# Redesigning a minibinder against an Actinomycetes SnoaL-like protein

Target sequence: MEQNELADRYLAVWNEPDATKRRASVEELWTADGLHIVQPTEDVLKEASGLGFTVTFEAQGHEELATRIRLAYEEFVAGGGCTFKRVGTAMRLRDMVKIDWALVDADGTASAAGTGVLLLDDTGRIRRDYQFIA

Starting binder: EPRYPIVVVRFLELYDPDEIARRVAAARERMPDAPFSARVIPADPDAELRPGAAPQPVGLRVRFDDWRPERSDWPRLSPAQFAALRDFVQDVLR

Every structure and binding outcome here comes from prediction, not measurement.

## Arg10→Ile, Phe82→Lys, Val89→Trp

This mutant was predicted to bind far less avidly than the starting design, which stayed the incumbent. On the binder's first strand, Ile10 kept its backbone hydrogen bond to the target's Thr54 but lost arginine's links to Thr56 and Glu58. On the second helix, Lys82 traded packing against target Val44 for a salt bridge with Glu47, while Trp89 still met Phe53. The whole binder shifted, perhaps to accommodate the bulky tryptophan.

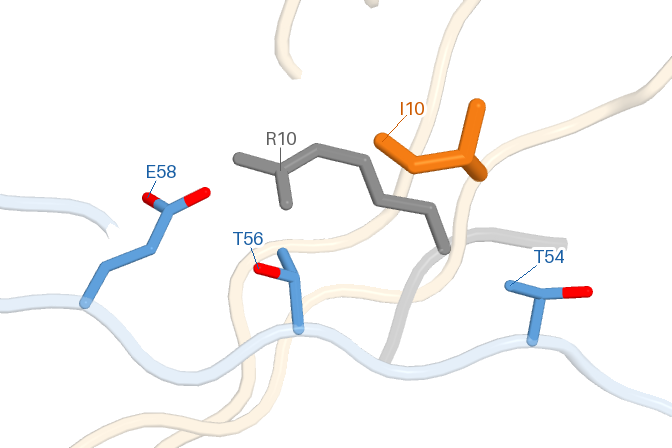
Arg10→Ile beside target Thr54, Thr56 and Glu58, with the old side chain gray, the new one orange and the target's residues blue. These views use one predicted model apiece and draw its polar contacts as dashes; only those that persist from model to model count as bonds in the text.

## Ile6→Val, Arg10→Glu, Leu85→Lys

In this variant, the modelled interaction was greatly weakened. The shorter Val6 lay against the target's Glu58 instead of Glu64, and Glu10 retained only its backbone bond. Helix position 85 made no steady target contact as either residue, so any harm from lysine may have come through the binder's fold.

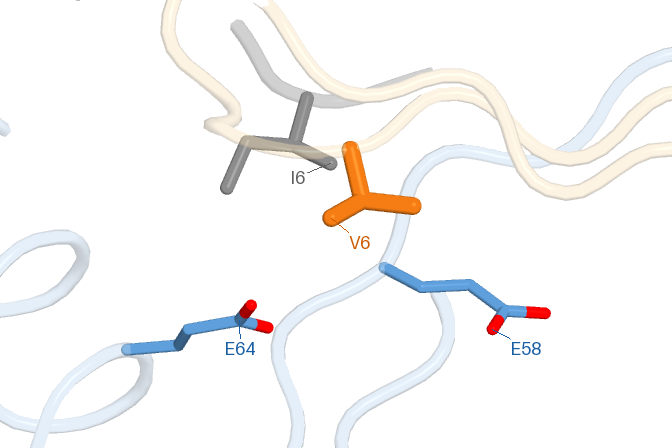
Ile6→Val with target Glu58 and Glu64.

## Val8→Leu, Pro75→Met, Gln90→Glu

Per the model, these changes probably lowered affinity. Leu8 made the same strand contacts as valine. In a binder loop, Met75 left the target's Phe57 for Arg68 and Ile133, while on the helix Glu90 nearly lost touch with target Leu51. Either loss of packing could have mattered.

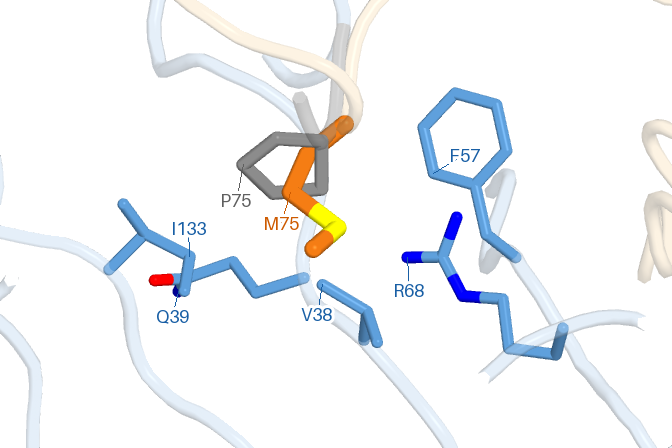
Pro75→Met with target Val38, Phe57, Arg68 and Ile133.

## Trp74→Phe, Pro75→Arg

With this pair, the predicted complex was about as stable as before. Phe74 kept tryptophan's contacts with the target's Arg68 and Phe76 and added Leu71 and Ala72. Arg75 left target Val38 and Phe57 but hydrogen-bonded to the backbone of Thr41, Ile133 and Ala134. The exchange was not carried forward.

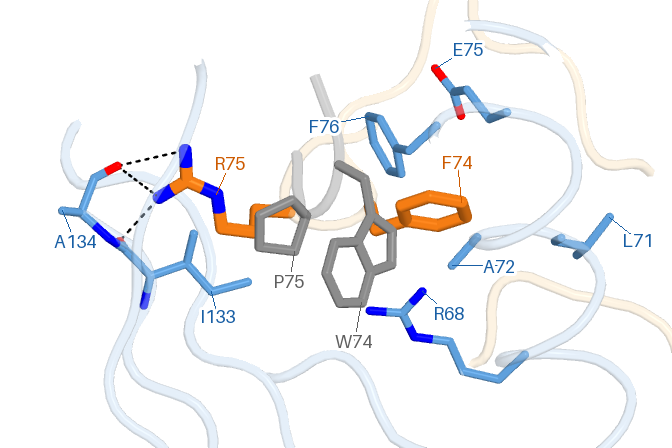
Trp74→Phe and Pro75→Arg with target Arg68, Leu71, Phe76, Ile133 and Ala134.

## Ile6→Val, Asp46→Ser, Arg86→Gln

This mutant was expected to bind less avidly than the incumbent. Loop residue Ser46 lost aspartate's salt bridge with the target's Arg128, and helix residue Gln86 replaced a salt bridge to Glu47 with a hydrogen bond. Val6 again lost target Glu64. Removing charge pairs was a plausible cost, though neither was tested alone.

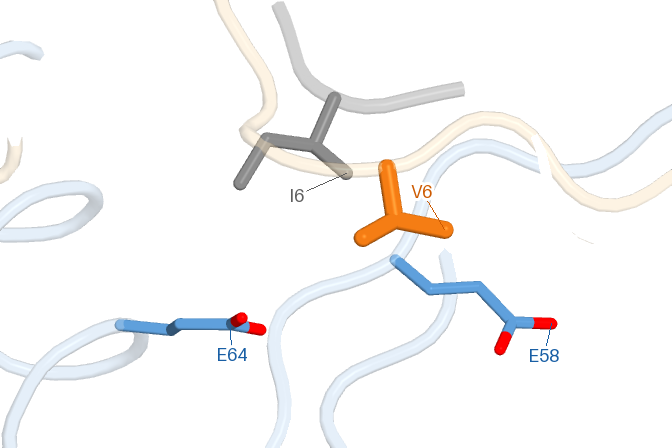
Ile6→Val beside target Glu58 and Glu64.

## Tyr4→Arg, Arg10→Glu

Here the predicted interaction was roughly preserved, and the incumbent stayed. Arg4 gave up tyrosine's packing on the target's Leu71, and Glu10 again held only the backbone bond to Thr54. Arg10's salt bridge thus looked dispensable, suggesting that the earlier large drops involved the accompanying changes.

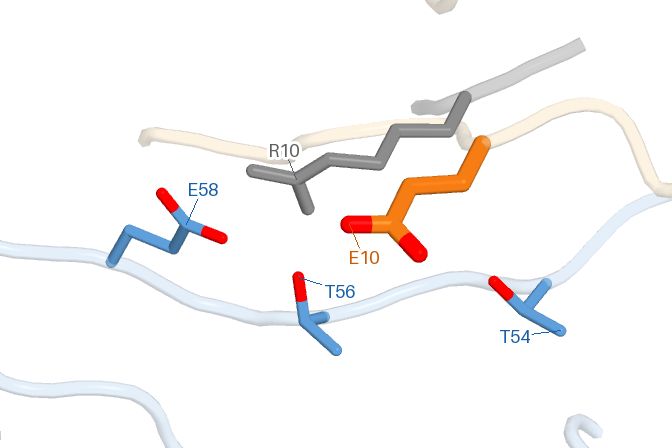
Arg10→Glu with target Thr54, Thr56 and Glu58.

## Val8→Asn, Leu12→Ala

Per the model, this pair probably left affinity about the same, and it was not kept. Asn8 maintained strand pairing with the target's Thr56 and added a hydrogen bond to Glu58. Ala12, just past the strand, lost packing on target Ser49 and Phe53 but kept its backbone bond to Gly52, apparently the more useful contact.

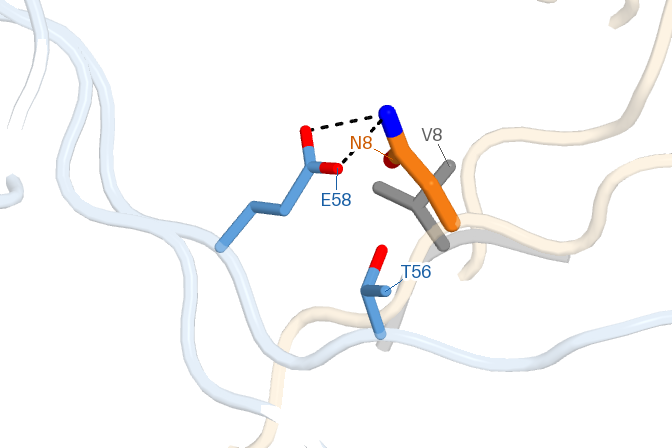
Val8→Asn with target Thr56 and Glu58.

## Ile6→Glu, Val8→Phe, Phe82→Leu

These changes made the modelled complex much less stable. Glu6 lost the backbone bond to the target's Glu58 and put a negative charge near Glu64. Phe8 and Leu82 kept their predecessors' partners, so disturbed strand pairing was one possible cause.

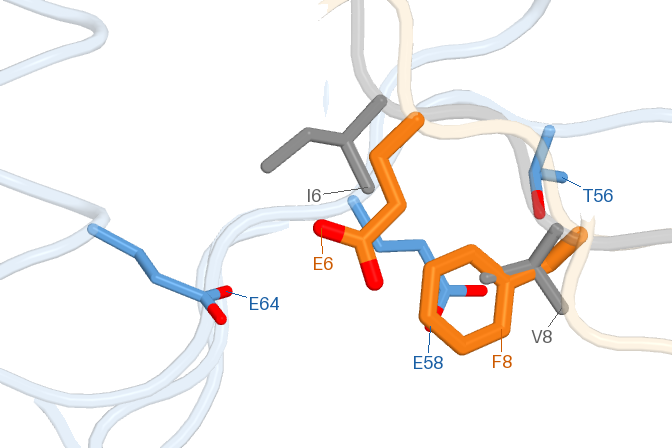
Ile6→Glu and Val8→Phe with target Thr56, Glu58 and Glu64.

## Phe11→Met, Arg86→Pro

This mutant was predicted to bind far less avidly. Position 11 only grazed the target either way. Pro86, however, lost the salt bridge to target Glu47 and most contact with Leu51, and the binder shifted. Proline cannot donate a helical backbone hydrogen bond, so it may also have distorted the helix.

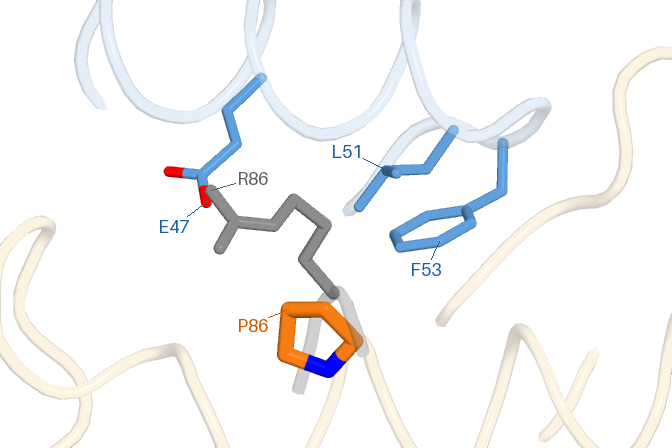
Arg86→Pro with target Glu47, Leu51 and Phe53.

## Pro45→Glu, Arg61→His

In this variant, the computed interaction was weakened. Loop residue Glu45 lost proline's packing on the target's Leu35, while His61, on the third strand, lost the salt bridge to Glu64. Neither found a new partner, and binder Arg10 also released its side-chain links.

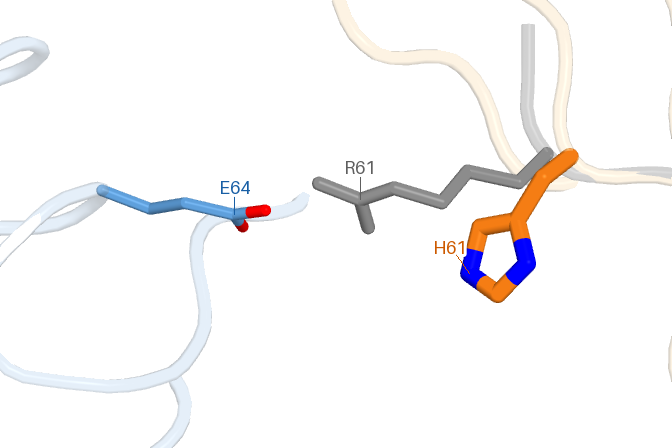
Arg61→His with target Glu64.

## Glu1→Gly, Leu12→Asp, Trp74→Met

Per the model, this set probably boosted affinity, and it became the incumbent. Position 1 had no steady contact before or after, and Asp12 kept the backbone bond to the target's Gly52. Met74 moved from target Arg68 and Phe76 to Phe84, Trp101 and Ile133. A flexible, nonpolar chain may have reached this hydrophobic cluster more easily than a rigid ring.

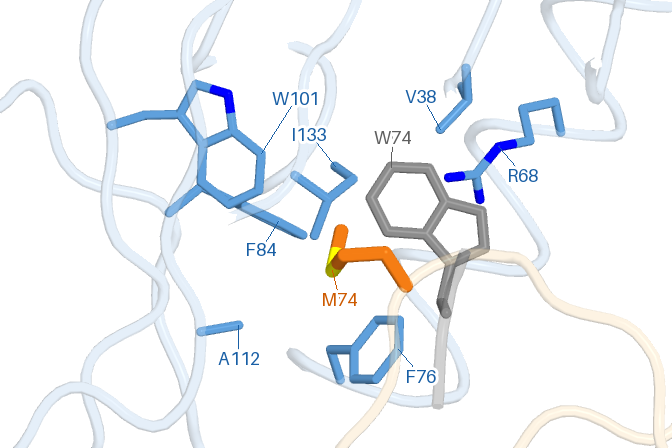
Trp74→Met with target Arg68, Phe76, Phe84, Trp101 and Ile133.

## Pro5→Leu, Ile6→Asp

With these additions, the predicted complex was more stable, and both were carried forward. Leu5 still rested on the target's Phe57. Asp6 sat near the like-charged Glu64 but, unlike Glu6, kept the backbone bond to Glu58. The binder's N-terminus rearranged, with Pro2 hydrogen-bonding to target Arg70, Arg3 meeting Leu71 and Tyr4 moving to Thr67. Removing a proline may have allowed this fit.

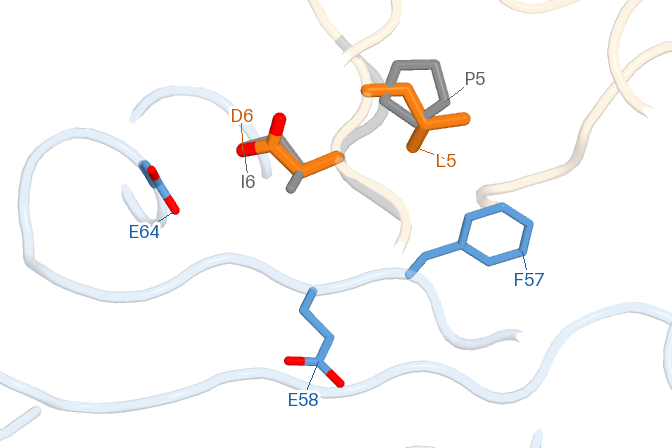
Pro5→Leu and Ile6→Asp with target Phe57, Glu58 and Glu64.

## Val7→Leu, Val8→Pro

This mutant was expected to bind far less avidly than the new incumbent. Leu7 added the target's Val55 to its Phe57 contact, and Pro8 kept a backbone bond to Thr56, so the local contacts did not explain the drop. Proline suits strands poorly, and replacing both strand-favoring valines may have strained the pairing.

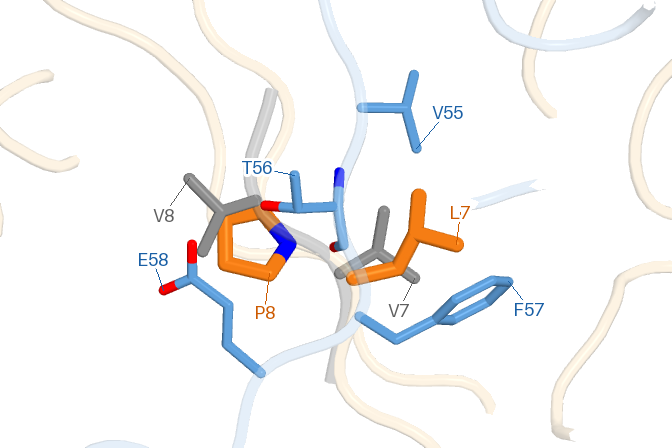
Val7→Leu and Val8→Pro with target Val55, Thr56, Phe57 and Glu58.

## Arg10→Met, Ser72→Asn, Phe82→Tyr

The modelled interaction was essentially preserved, leaving the incumbent in place. Met10 kept just the backbone bond to the target's Thr54, again suggesting that arginine was optional. Loop residue Asn72 moved from target Phe76 to Ser111, and Tyr82 added a hydrogen bond to Glu47 without evident benefit.

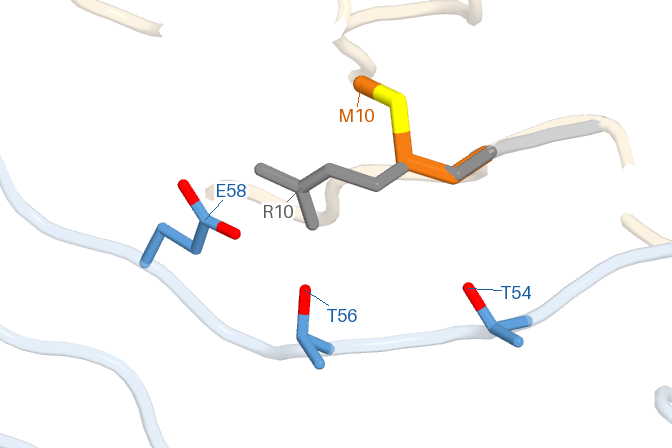
Arg10→Met with target Thr54, Thr56 and Glu58.

## Gly1→Met, Val7→Arg, Gln90→Glu

Per the model, these changes probably lowered affinity sharply. Met1 reached the target's Arg70, and Glu90 stayed on Leu51. Arg7 spread across target Val55, Thr56 and Phe57, bringing charge onto a largely nonpolar patch, which may have been costly. Binder Arg63 also lost its salt bridge with target Glu64.

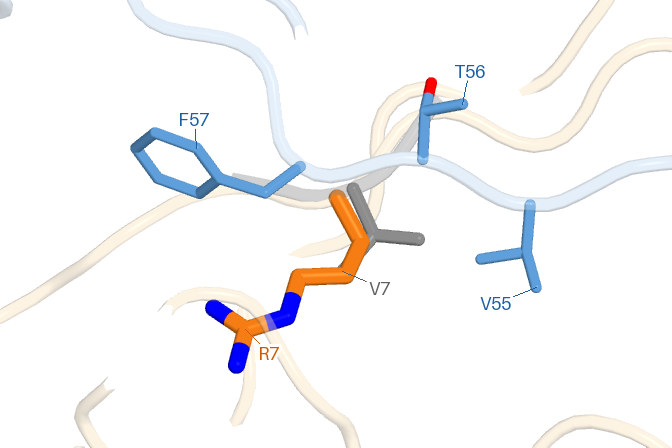
Val7→Arg with target Val55, Thr56 and Phe57.

## Gly1→Glu, Val9→Ser, Leu77→Met

The predicted complex was about as stable with these changes, so the incumbent stayed. Glu1 gained a salt bridge to the target's Arg70, strand residue Ser9 still touched Phe53, and loop residue Met77 still covered Phe57. Small gains and losses may have cancelled.

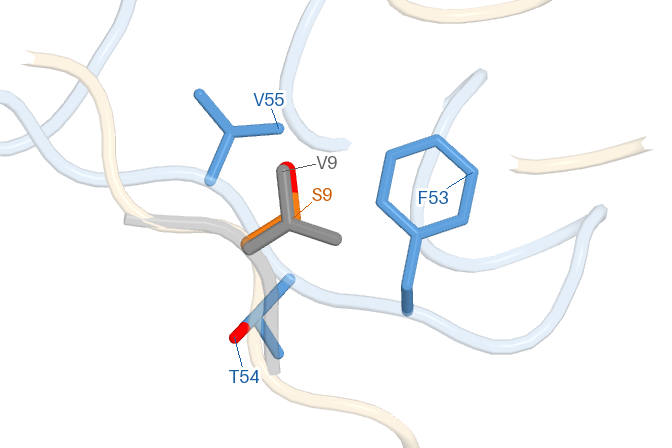
Val9→Ser with target Phe53, Thr54 and Val55.

## Gly1→Met, Pro75→Arg, Phe82→Leu

This mutant was predicted to bind much as the incumbent did and was not adopted. Met1 lay against the target's Arg70, Arg75 again bonded to the backbone of Thr41, Ile133 and Ala134, and Leu82 retained Val44 and Glu47. Met1 and Leu82 therefore seemed unlikely causes of their earlier variants' declines.

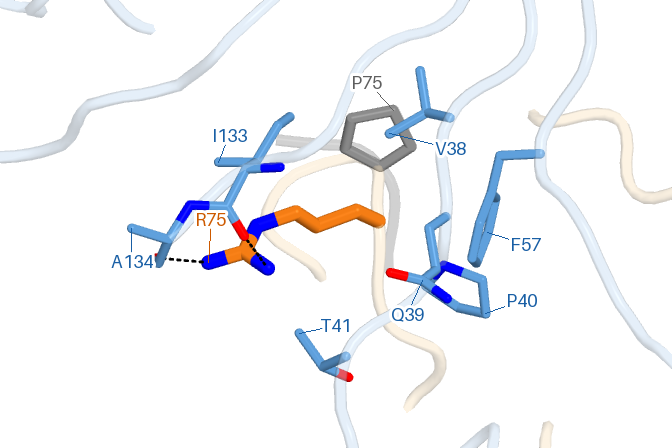
Pro75→Arg with target Val38, Thr41, Phe57, Ile133 and Ala134.

## Gly59→Ala, Met74→Phe

In this variant, the computed interaction was about the same, and the incumbent remained. Position 59, on the third strand, made no steady target contact either way. Phe74 kept the target's Phe76 but swapped Trp101 and Ile133 for Arg68 and Ala72, suggesting that methionine's particular contacts were not essential.

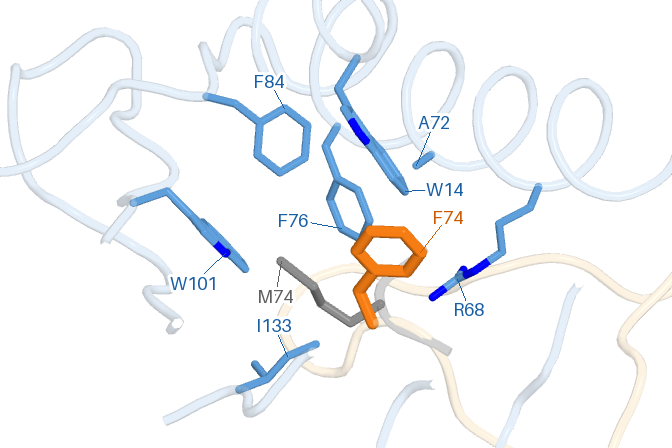
Met74→Phe with target Arg68, Ala72, Phe76, Trp101 and Ile133.

## The best design

The best design combined Glu1→Gly, Pro5→Leu, Ile6→Asp, Leu12→Asp and Trp74→Met. It had a confidently modelled interface and better predicted binding than the start, although no variant isolated any one change's contribution.

Final sequence: GPRYLDVVVRFDELYDPDEIARRVAAARERMPDAPFSARVIPADPDAELRPGAAPQPVGLRVRFDDWRPERSDMPRLSPAQFAALRDFVQDVLR

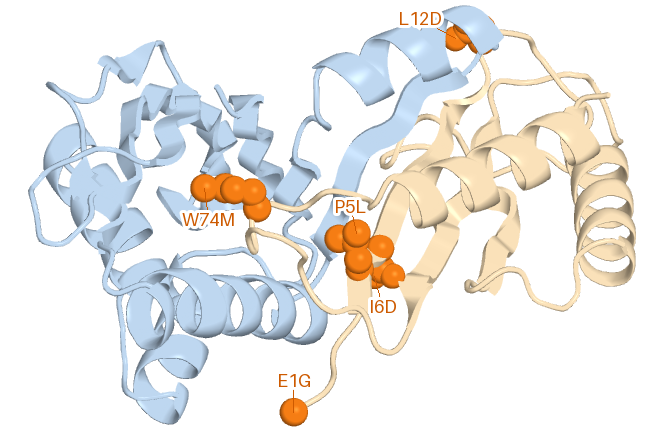
The final complex, with the target pale blue, the binder pale orange and side chains that differ from the start as orange spheres.

## What this target wants

The predictions favored a binder strand paired along the target's Gly52 to Glu58, through the backbone of binder positions 6, 8, 10 and 12. Side chains at 10 and 12 could vary considerably, while 8 did best with compact valine or asparagine. Leucine at 5 with aspartate at 6 was the preferred pairing, despite the nearby target Glu64.

They also favored nonpolar cover for the target's Phe57 from binder positions 5, 7 and 77, and for Phe53 from Val89. Binder position 74 accepted methionine or phenylalanine near target Phe76, position 75 proline or arginine, and position 82 phenylalanine, tyrosine or leucine against target Val44. The best design retained salt bridges from binder Asp46 to target Arg127 and Arg128, from Arg61 and Arg63 to Glu64, and from Arg86 to Glu47.

The predictions argued against proline within the pairing strand or contacting helix, larger residues at binder positions 7, 8 or 89, glutamate at 6 or 90, and removing the salt bridges at 46, 61 or 86. Each warning came from combined changes, so it marks a likely risk whose individual cost remains unknown.